# Side-chain chemistry at a minibinder interface with a bacterial nuclease

A surface that mixes exposed hydrocarbon with charged groups poses a chemical problem: a binder must cover the nonpolar parts without depriving nearby polar atoms of partners. The putative bacterial pre-16S rRNA nuclease presented such a surface, spread over loops, strands and helices, to a 72-residue helical minibinder. All structures and outcomes described here were computed, and none was tested experimentally.

Target sequence: MRILAIDYGERRIGLALSDPDGIIATPLPLVPNDKNSIGRIKELVENENVEYIILGNPLRLSGKEEIQSDKVREFSKVLKEAISCPLELVDERLTTVSASKILHNMGYSPSKSRDKIDSLAAAILLEGFLERRYAPDN

Starting binder sequence: DVEYYRERFRYIAENYGPEAVPHFGESFRRRVLRLARSGSRRVREIFGIPEDFSDEYLRRKLRNFVREYINQ

This is the structural model for those sequences.
């Protein structure tokens, strides 16, 4: 199943795509978060034959993260109206902490590699989703 | 089919740097091993894995596969 993972940000939207067999998660070029972002994602879904979308959901019950989670939910509502495939909100808790450490070990920081970090984070989110989907007993 | 995955590692190395590849390589190897152990015929066909493979055989095969992209 070809899965698109989305890491939502206020300025930039990180993207990653799986192969049809769910073996590898590949980061894609990010999309600016502007009035055209929904249309760009819709085109990607159609062009790549995306069958499922996962959207990272930040921590739901803490203060500032609560505000970001509301923005993600609102974005998901608008996106669902534009696409025809299912969309699932995925808990970022494992990927958020792990993603920052992984990116740091790669030599990436938010201040130096913003155009790459968002899509790498989306790919790490997608890897975590693939691990749960294809390996229930491990 | 196997060349598709080699192309993905080359793409990651070219666009995100070779430093990103070890993470995606380990994730790839872990997932292939798990699927092959679970009896996935499709995974075995894609990577040429015999039905009676040993864990050592598969780990070596996948490690060499990921390593090959570095020399391109």
């Amino acid at each position: 199943m070809r899965i698109l993972a989305i890491d939502y940000g206020e300025r930039r939207i990180g993207l990653a795509l799986s192969d049809p067999d769910g073996i590898i998660a590949t980061p894609l070029p990010l999309v600016p978060n502007d009035k055209n972002s929904i249309g760009r994602i819709k085109e990607l879904v159609e062009n790549e034959n995306v069958e499922y979308i996962i959207l990272g959901n930040p921590l739901r019950l803490s203060g500032k993260e609560e505000i970001q989670s509301d923005k993600v939910r609102e974005f998901s509502k608008v996106l669902k109206e534009a696409i025809s495939c299912p969309l699932e909100l995925v808990d970022e808790r494992l990927t958020t902490v792990s993603a920052s450490k992984i990116l740091h070990n790669m030599g990436y920081s938010p201040s130096k590699s913003r155009d790459k970090i968002d899509s790498l984070a989306a790919a790490i989110l997608l890897e975590g989703f693939l691990e749960r989907r294809y390996a229930p007993d491990n | 089919d196997v060349e598709y995955y080699r192309e993905r590692f080359r793409y990651i190395a070219e666009n995100y740097g070779p430093e990103a590849v070890p993470h995606f390589g380990e994730s790839f190897r872990r997932r292939v091993l798990r699927l092959a152990r679970s009896g996935s015929r499709r995974v075995r066909e894609i990577f040429g894995i015999p039905e009676d493979f040993s864990d050592e055989y598969l780990r070596r095969k996948l490690r060499n596969f990921v390593r090959e992209y570095i020399n391109q």

Swaps always refer to the binder. Each variant was built on the best design so far and compared with it.

## The second helix and its neighbours

G17V, in a loop, and H23M, in helix 2, together produced a large predicted loss. The binder's His23 had lain against target Ile102 and Met106 and hydrogen-bonded to Glu127; methionine retained only Ile102. Valine pressed against target Leu103, Tyr108 and Lys116, while the binder's adjacent Tyr16 lost several contacts, possibly through crowding.

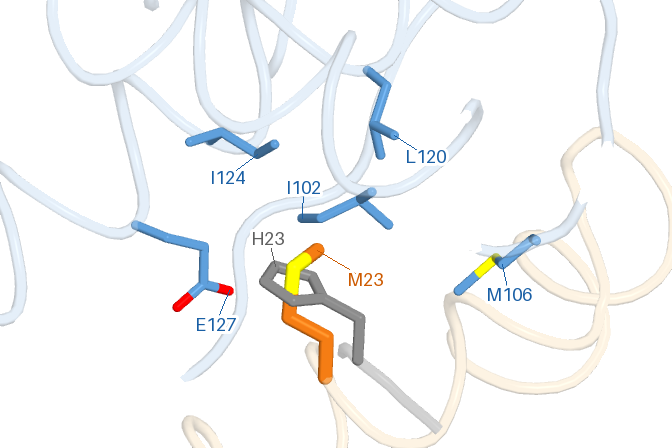
H23M near target Ile102, Met106 and Glu127, with the old side chain gray, the new one orange and target residues blue. Here and below, any dashes link polar atoms that lie close in one sampled model; only those that persist from model to model count as bonds in the text.

F28M and R31Y, both in helix 2, came out behind in the prediction. Methionine met target Ile23 as phenylalanine had. Tyrosine covered more surface than arginine but gave up a salt bridge to target Glu131 and a hydrogen bond to the Ile23 backbone, which may have outweighed the added packing.

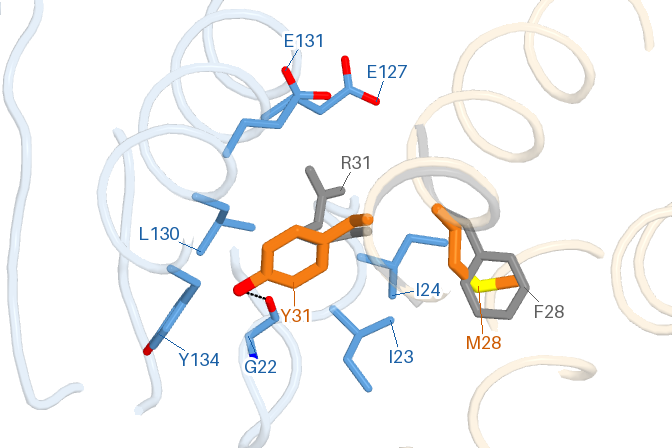
R31Y and F28M with target Gly22, Ile23, Leu130, Glu131 and Tyr134.

With R8Q in helix 1, L35Y in helix 2 and S54T in a loop, the modelled interface improved, and all three were carried forward. Leucine had touched only target Tyr134, whereas tyrosine also reached Gly22, Ile23 and Pro136 and hydrogen-bonded to the Gly22 backbone. Glutamine stayed against target Ile24 and added a hydrogen bond to Thr26; position 54 made no lasting contact. Either new bond could have contributed.

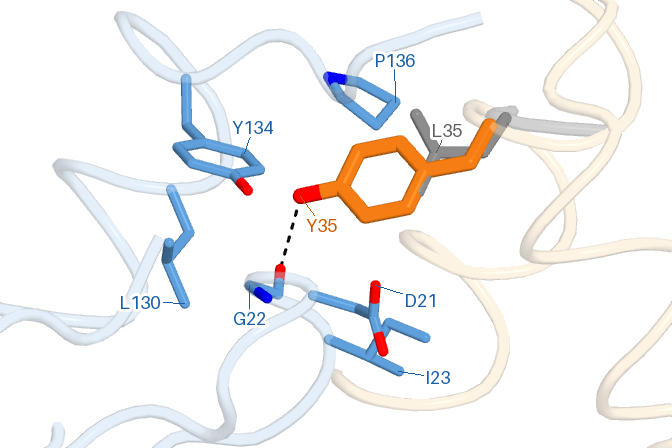
L35Y among target Gly22, Ile23, Tyr134 and Pro136.

The calculation disfavored F28Y and R30E in helix 2, combined with the loop swap S40F. Position 28 remained against target Ile23, and Phe40 exchanged serine's backbone hydrogen bond to target Asn138 for contact with Ala135 and Pro136. Glu30 lost arginine's salt bridge to target Glu131, plausibly a cost beside this acidic patch.

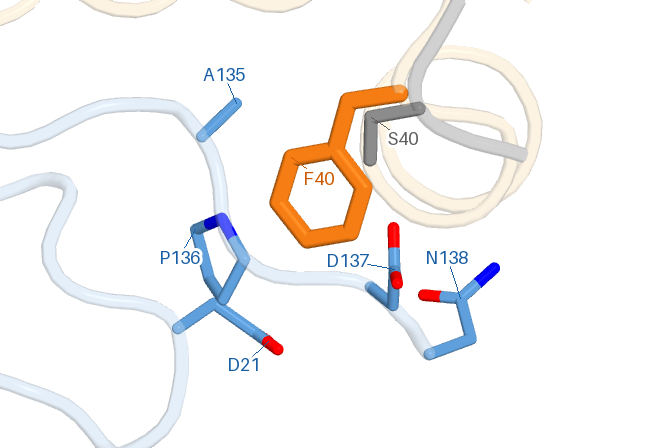
S40F beside target Ala135, Pro136 and Asn138.

## The central surface and the target's loops

F24Y in helix 2 and I46Q in helix 3 underperformed in silico by a wide margin. The binder's Phe24 had nestled among target Pro27, Met106, Leu120, Ala123 and Glu127, but tyrosine kept only Pro27. Position 46 merely grazed the target with either residue, so the likelier cause was a hydroxyl poorly accommodated in a largely nonpolar hollow.

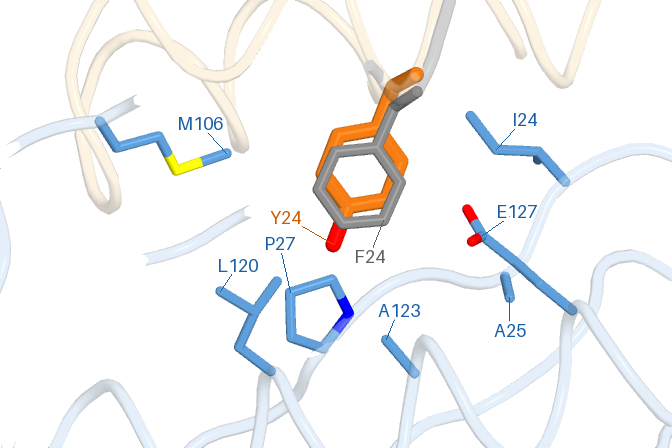
F24Y with target Pro27, Met106, Leu120, Ala123 and Glu127.

I12D in helix 1, with H23S and R31Y in helix 2, came out far behind in the prediction. The complex could not be modelled reliably, so the new contacts were unknown. The swaps put a charge near target Ile24 and Pro27, removed the ring covering Ile102 and Met106, and replaced an arginine bonded to the Ile23 backbone; their effects could not be separated.

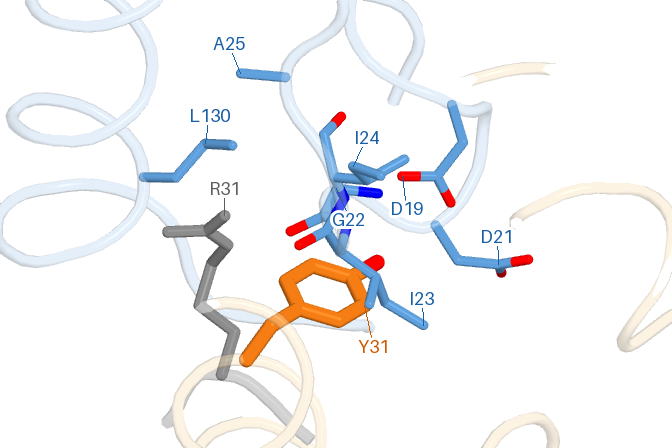
R31Y, overlaid on the earlier design's pose, near target Gly22, Ile23 and Leu130.

The modelled interface deteriorated sharply with Y16D in helix 1 and R42Y in helix 3. Aspartate found hydrogen bonds to target Lys116 and Ser119 but lost the ring's packing with Lys116 and Leu120 and its bond to the Leu28 backbone. Tyr42 replaced a salt bridge to target Asp21 with a neutral hydrogen bond. The new polar contacts apparently made poor substitutes.

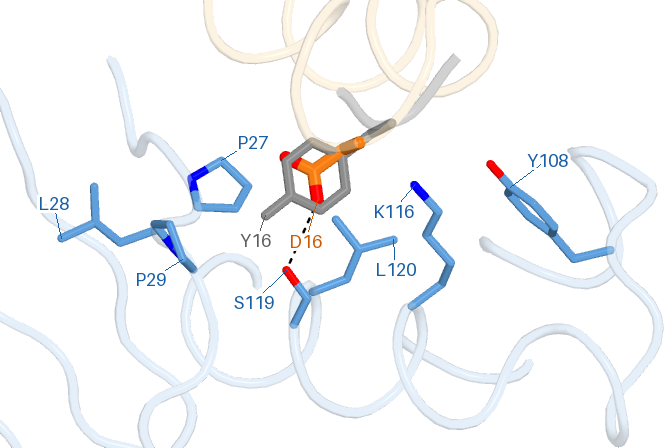
Y16D with target Pro27, Leu28, Lys116, Ser119 and Leu120.

V43Y and I46Y, both in helix 3, gave a predicted loss. Each original residue had only brushed the target. Tyr43 gained a hydrogen bond to target Asp21 and packing with Asp21 and Ile23, while Tyr46 found no lasting partner. The binder's Tyr35 lost its packing with target Gly22, hinting that the added bulk disturbed an existing fit.

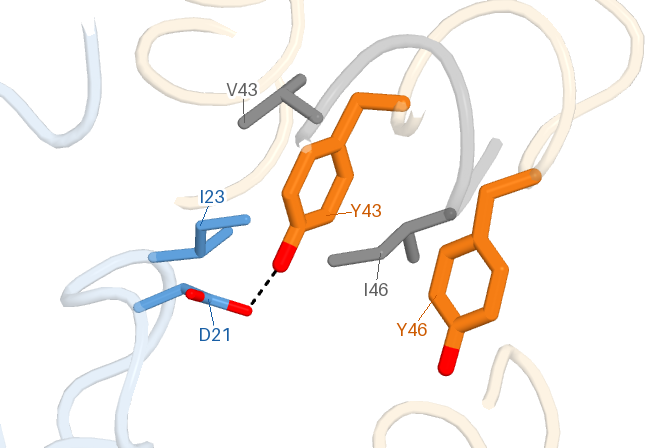
V43Y and I46Y near target Asp21 and Ile23.

Y35V in helix 2 and G39H in the following loop were strongly disfavored by the calculation. Valine lost tyrosine's hydrogen bond and its contacts with target Gly22, Ile23, Tyr134 and Pro136, probably being too short to span them. Histidine made no lasting contact where glycine had grazed target Asn138, and may also have restricted the loop.

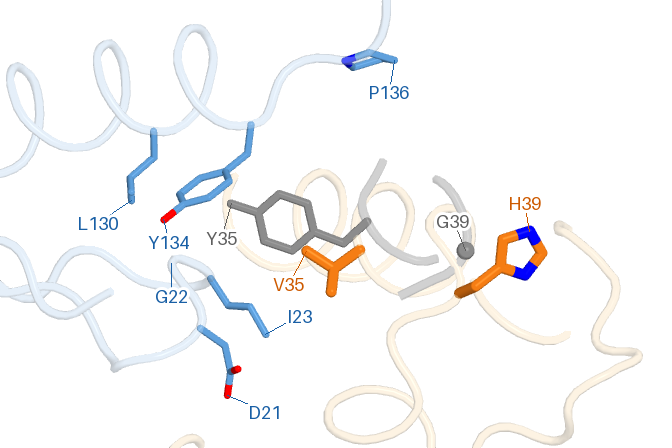
Y35V and G39H with target Asp21, Gly22, Ile23, Tyr134 and Pro136.

A large predicted loss followed Q8M in helix 1 with F24D and F28M in helix 2. No dependable arrangement of the complex emerged. Placing a carboxylate in the hollow beside target Leu120 and Ala123 was the most obvious liability, although Met8 also could not reproduce glutamine's hydrogen bond to target Thr26, and Met28 removed a ring from target Ile23.

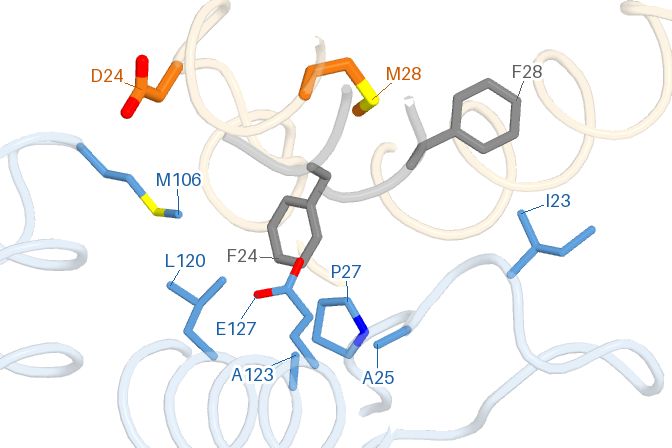
F24D and F28M, overlaid on the earlier design's pose, near target Ile23, Pro27, Leu120 and Ala123.

The loop swap G17A, paired with Y35H in helix 2, underperformed in silico. Alanine made closer contact with target Tyr108 than glycine had, but the binder's Tyr16 lost hydrogen bonds to target Tyr108 and Leu28. His35 kept target Tyr134 and bonded to the Asp21 backbone instead of Gly22, losing Ile23 and Pro136. The smaller ring seemed an incomplete replacement.

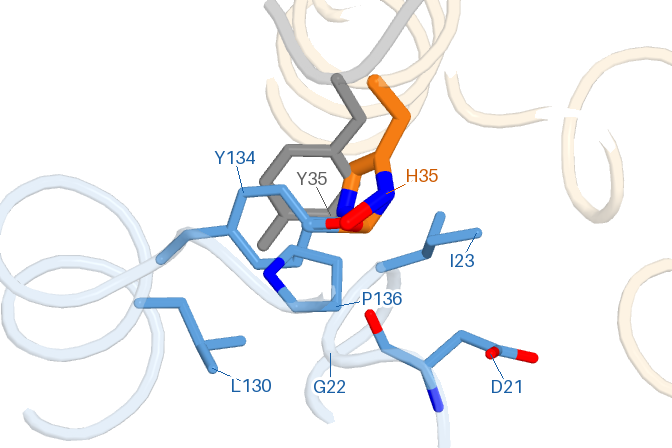
Y35H with target Asp21, Gly22, Ile23, Tyr134 and Pro136.

## The target's helices and the interface rim

Y4W and Y11L in helix 1, with R34L in helix 2, came out behind in the prediction. Tryptophan preserved the contact with target Asp19, but Leu11 lost tyrosine's packing with target Thr26 and its bond to the Pro27 backbone. Leu34 touched target Ala135 and Pro136 in place of arginine's bonds to the Leu130 and Tyr134 backbones. Both leucines lacked side-chain hydrogen-bond donors, a plausible reason for the decline.

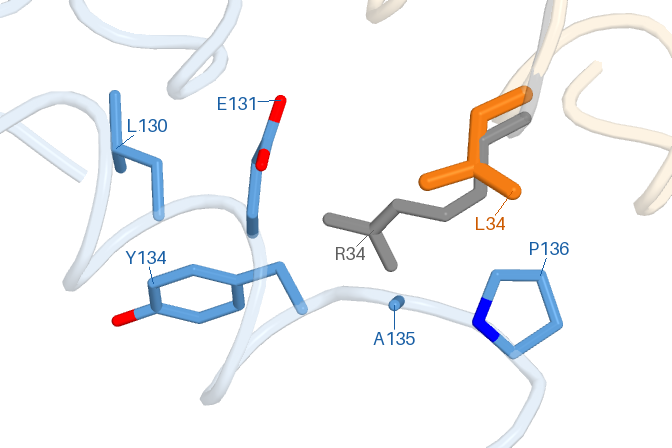
R34L near target Leu130, Tyr134, Ala135 and Pro136.

H23F and S27G, both in helix 2, yielded a predicted gain and were retained. Phenylalanine kept histidine's packing with target Ile102, Met106 and Glu127 and extended it to Ile124. Both swaps removed hydrogen bonds to Glu127, but the binder's Arg31 now formed a salt bridge with it. The pair may have succeeded by covering more nonpolar surface while leaving that acid a charged partner.

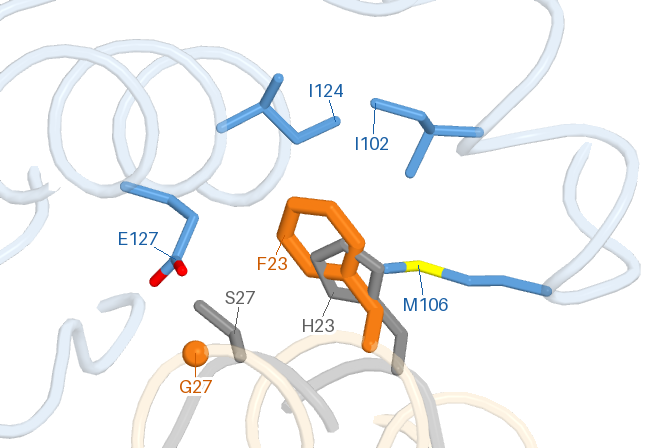
H23F and S27G with target Ile102, Met106, Ile124 and Glu127.

D1S at the amino terminus and S38R in helix 2 left the prediction essentially unchanged and were not kept. Neither position held a lasting contact before or after, consistent with the small effect of altering their charges.

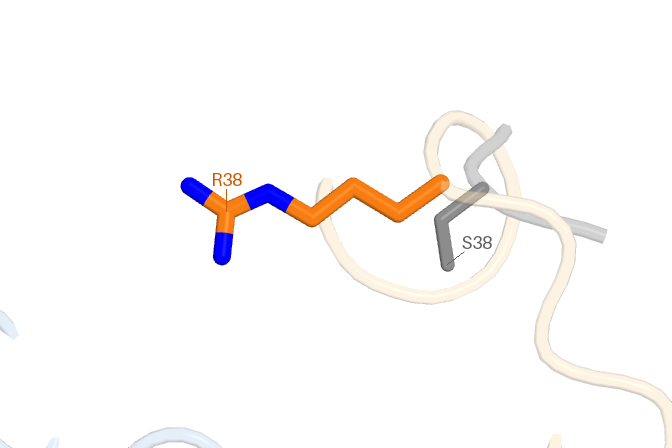
S38R, with no target residue close enough to be drawn.

Y4F in helix 1 and F23Y in helix 2 were disfavored by the calculation. Position 4 still met target Asp19, and position 23 still met target Ile102, Met106, Ile124 and Glu127. The binder's Arg34 lost its bond to the target's Tyr134 backbone, but the contacts otherwise offered little explanation.

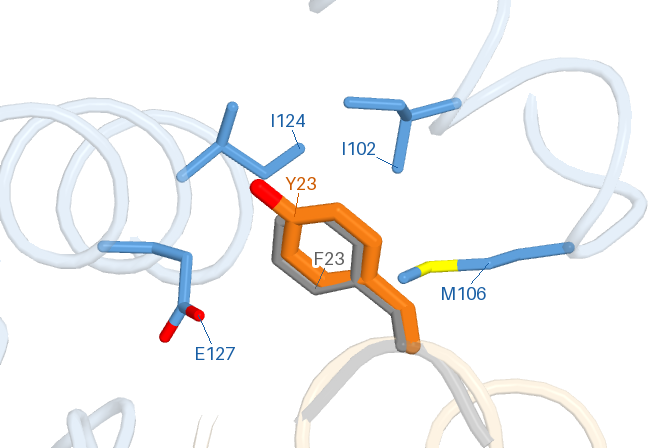
F23Y with target Ile102, Met106, Ile124 and Glu127.

With N15T in helix 1 and F28Y in helix 2, the modelled interface deteriorated greatly. Position 15 kept its backbone hydrogen bond to target Lys116, and position 28 stayed against target Ile23, so the contacts did not explain the result. Threonine's weaker preference for helices or an unsatisfied tyrosine hydroxyl could have been responsible.

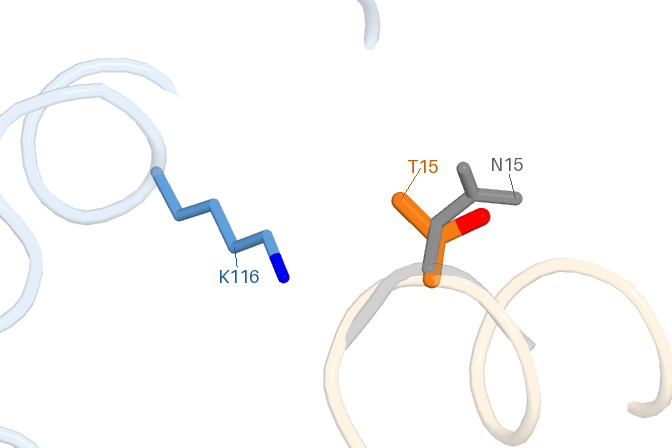
N15T beside target Lys116.

## The interface as a whole

The best design overall carried R8Q, H23F, S27G, L35Y and S54T. It far outperformed the starting binder in silico, and its interface was predicted with confidence.

Final binder sequence: DVEYYREQFRYIAENYGPEAVPFFGEGFRRRVLRYARSGSRRVREIFGIPEDFTDEYLRRKLRNFVREYINQ

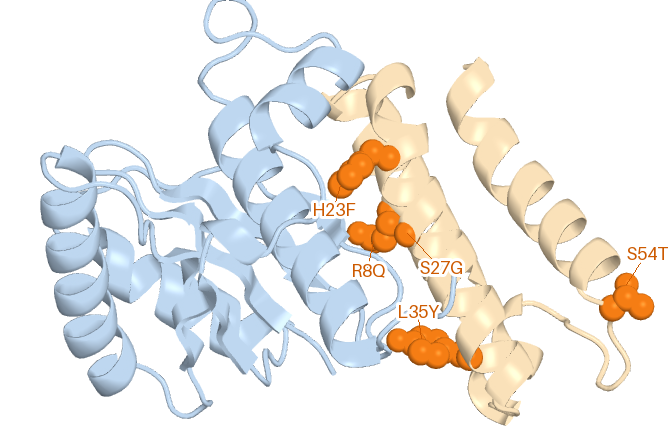
The final complex, with the target pale blue, the binder pale orange and the side chains that differ from the start as orange spheres.

Because the swaps came in groups, preferences at single positions remained inferences. The predictions favored phenylalanines at binder positions 23, 24 and 28, covering target Ile102, Met106 and Ile124, the hollow at Leu120 and Ala123, and Ile23, respectively. Around this core they favored residues that both packed and hydrogen-bonded: Gln8 and Tyr11 near target Thr26, Tyr16 between target Pro27, Tyr108 and Leu120, and Tyr35 between target Gly22 and Tyr134. Arginines at binder positions 30, 31, 34 and 42 complemented target Glu127, Glu131 and Asp21, and glycine at 27 accompanied the favored Phe23.

The predictions argued against adding hydroxyls or charges to the three core phenylalanines, replacing those arginines with neutral or acidic residues, shortening the tyrosines at 11, 16 and 35, and adding bulk at binder positions 17, 43 and 46.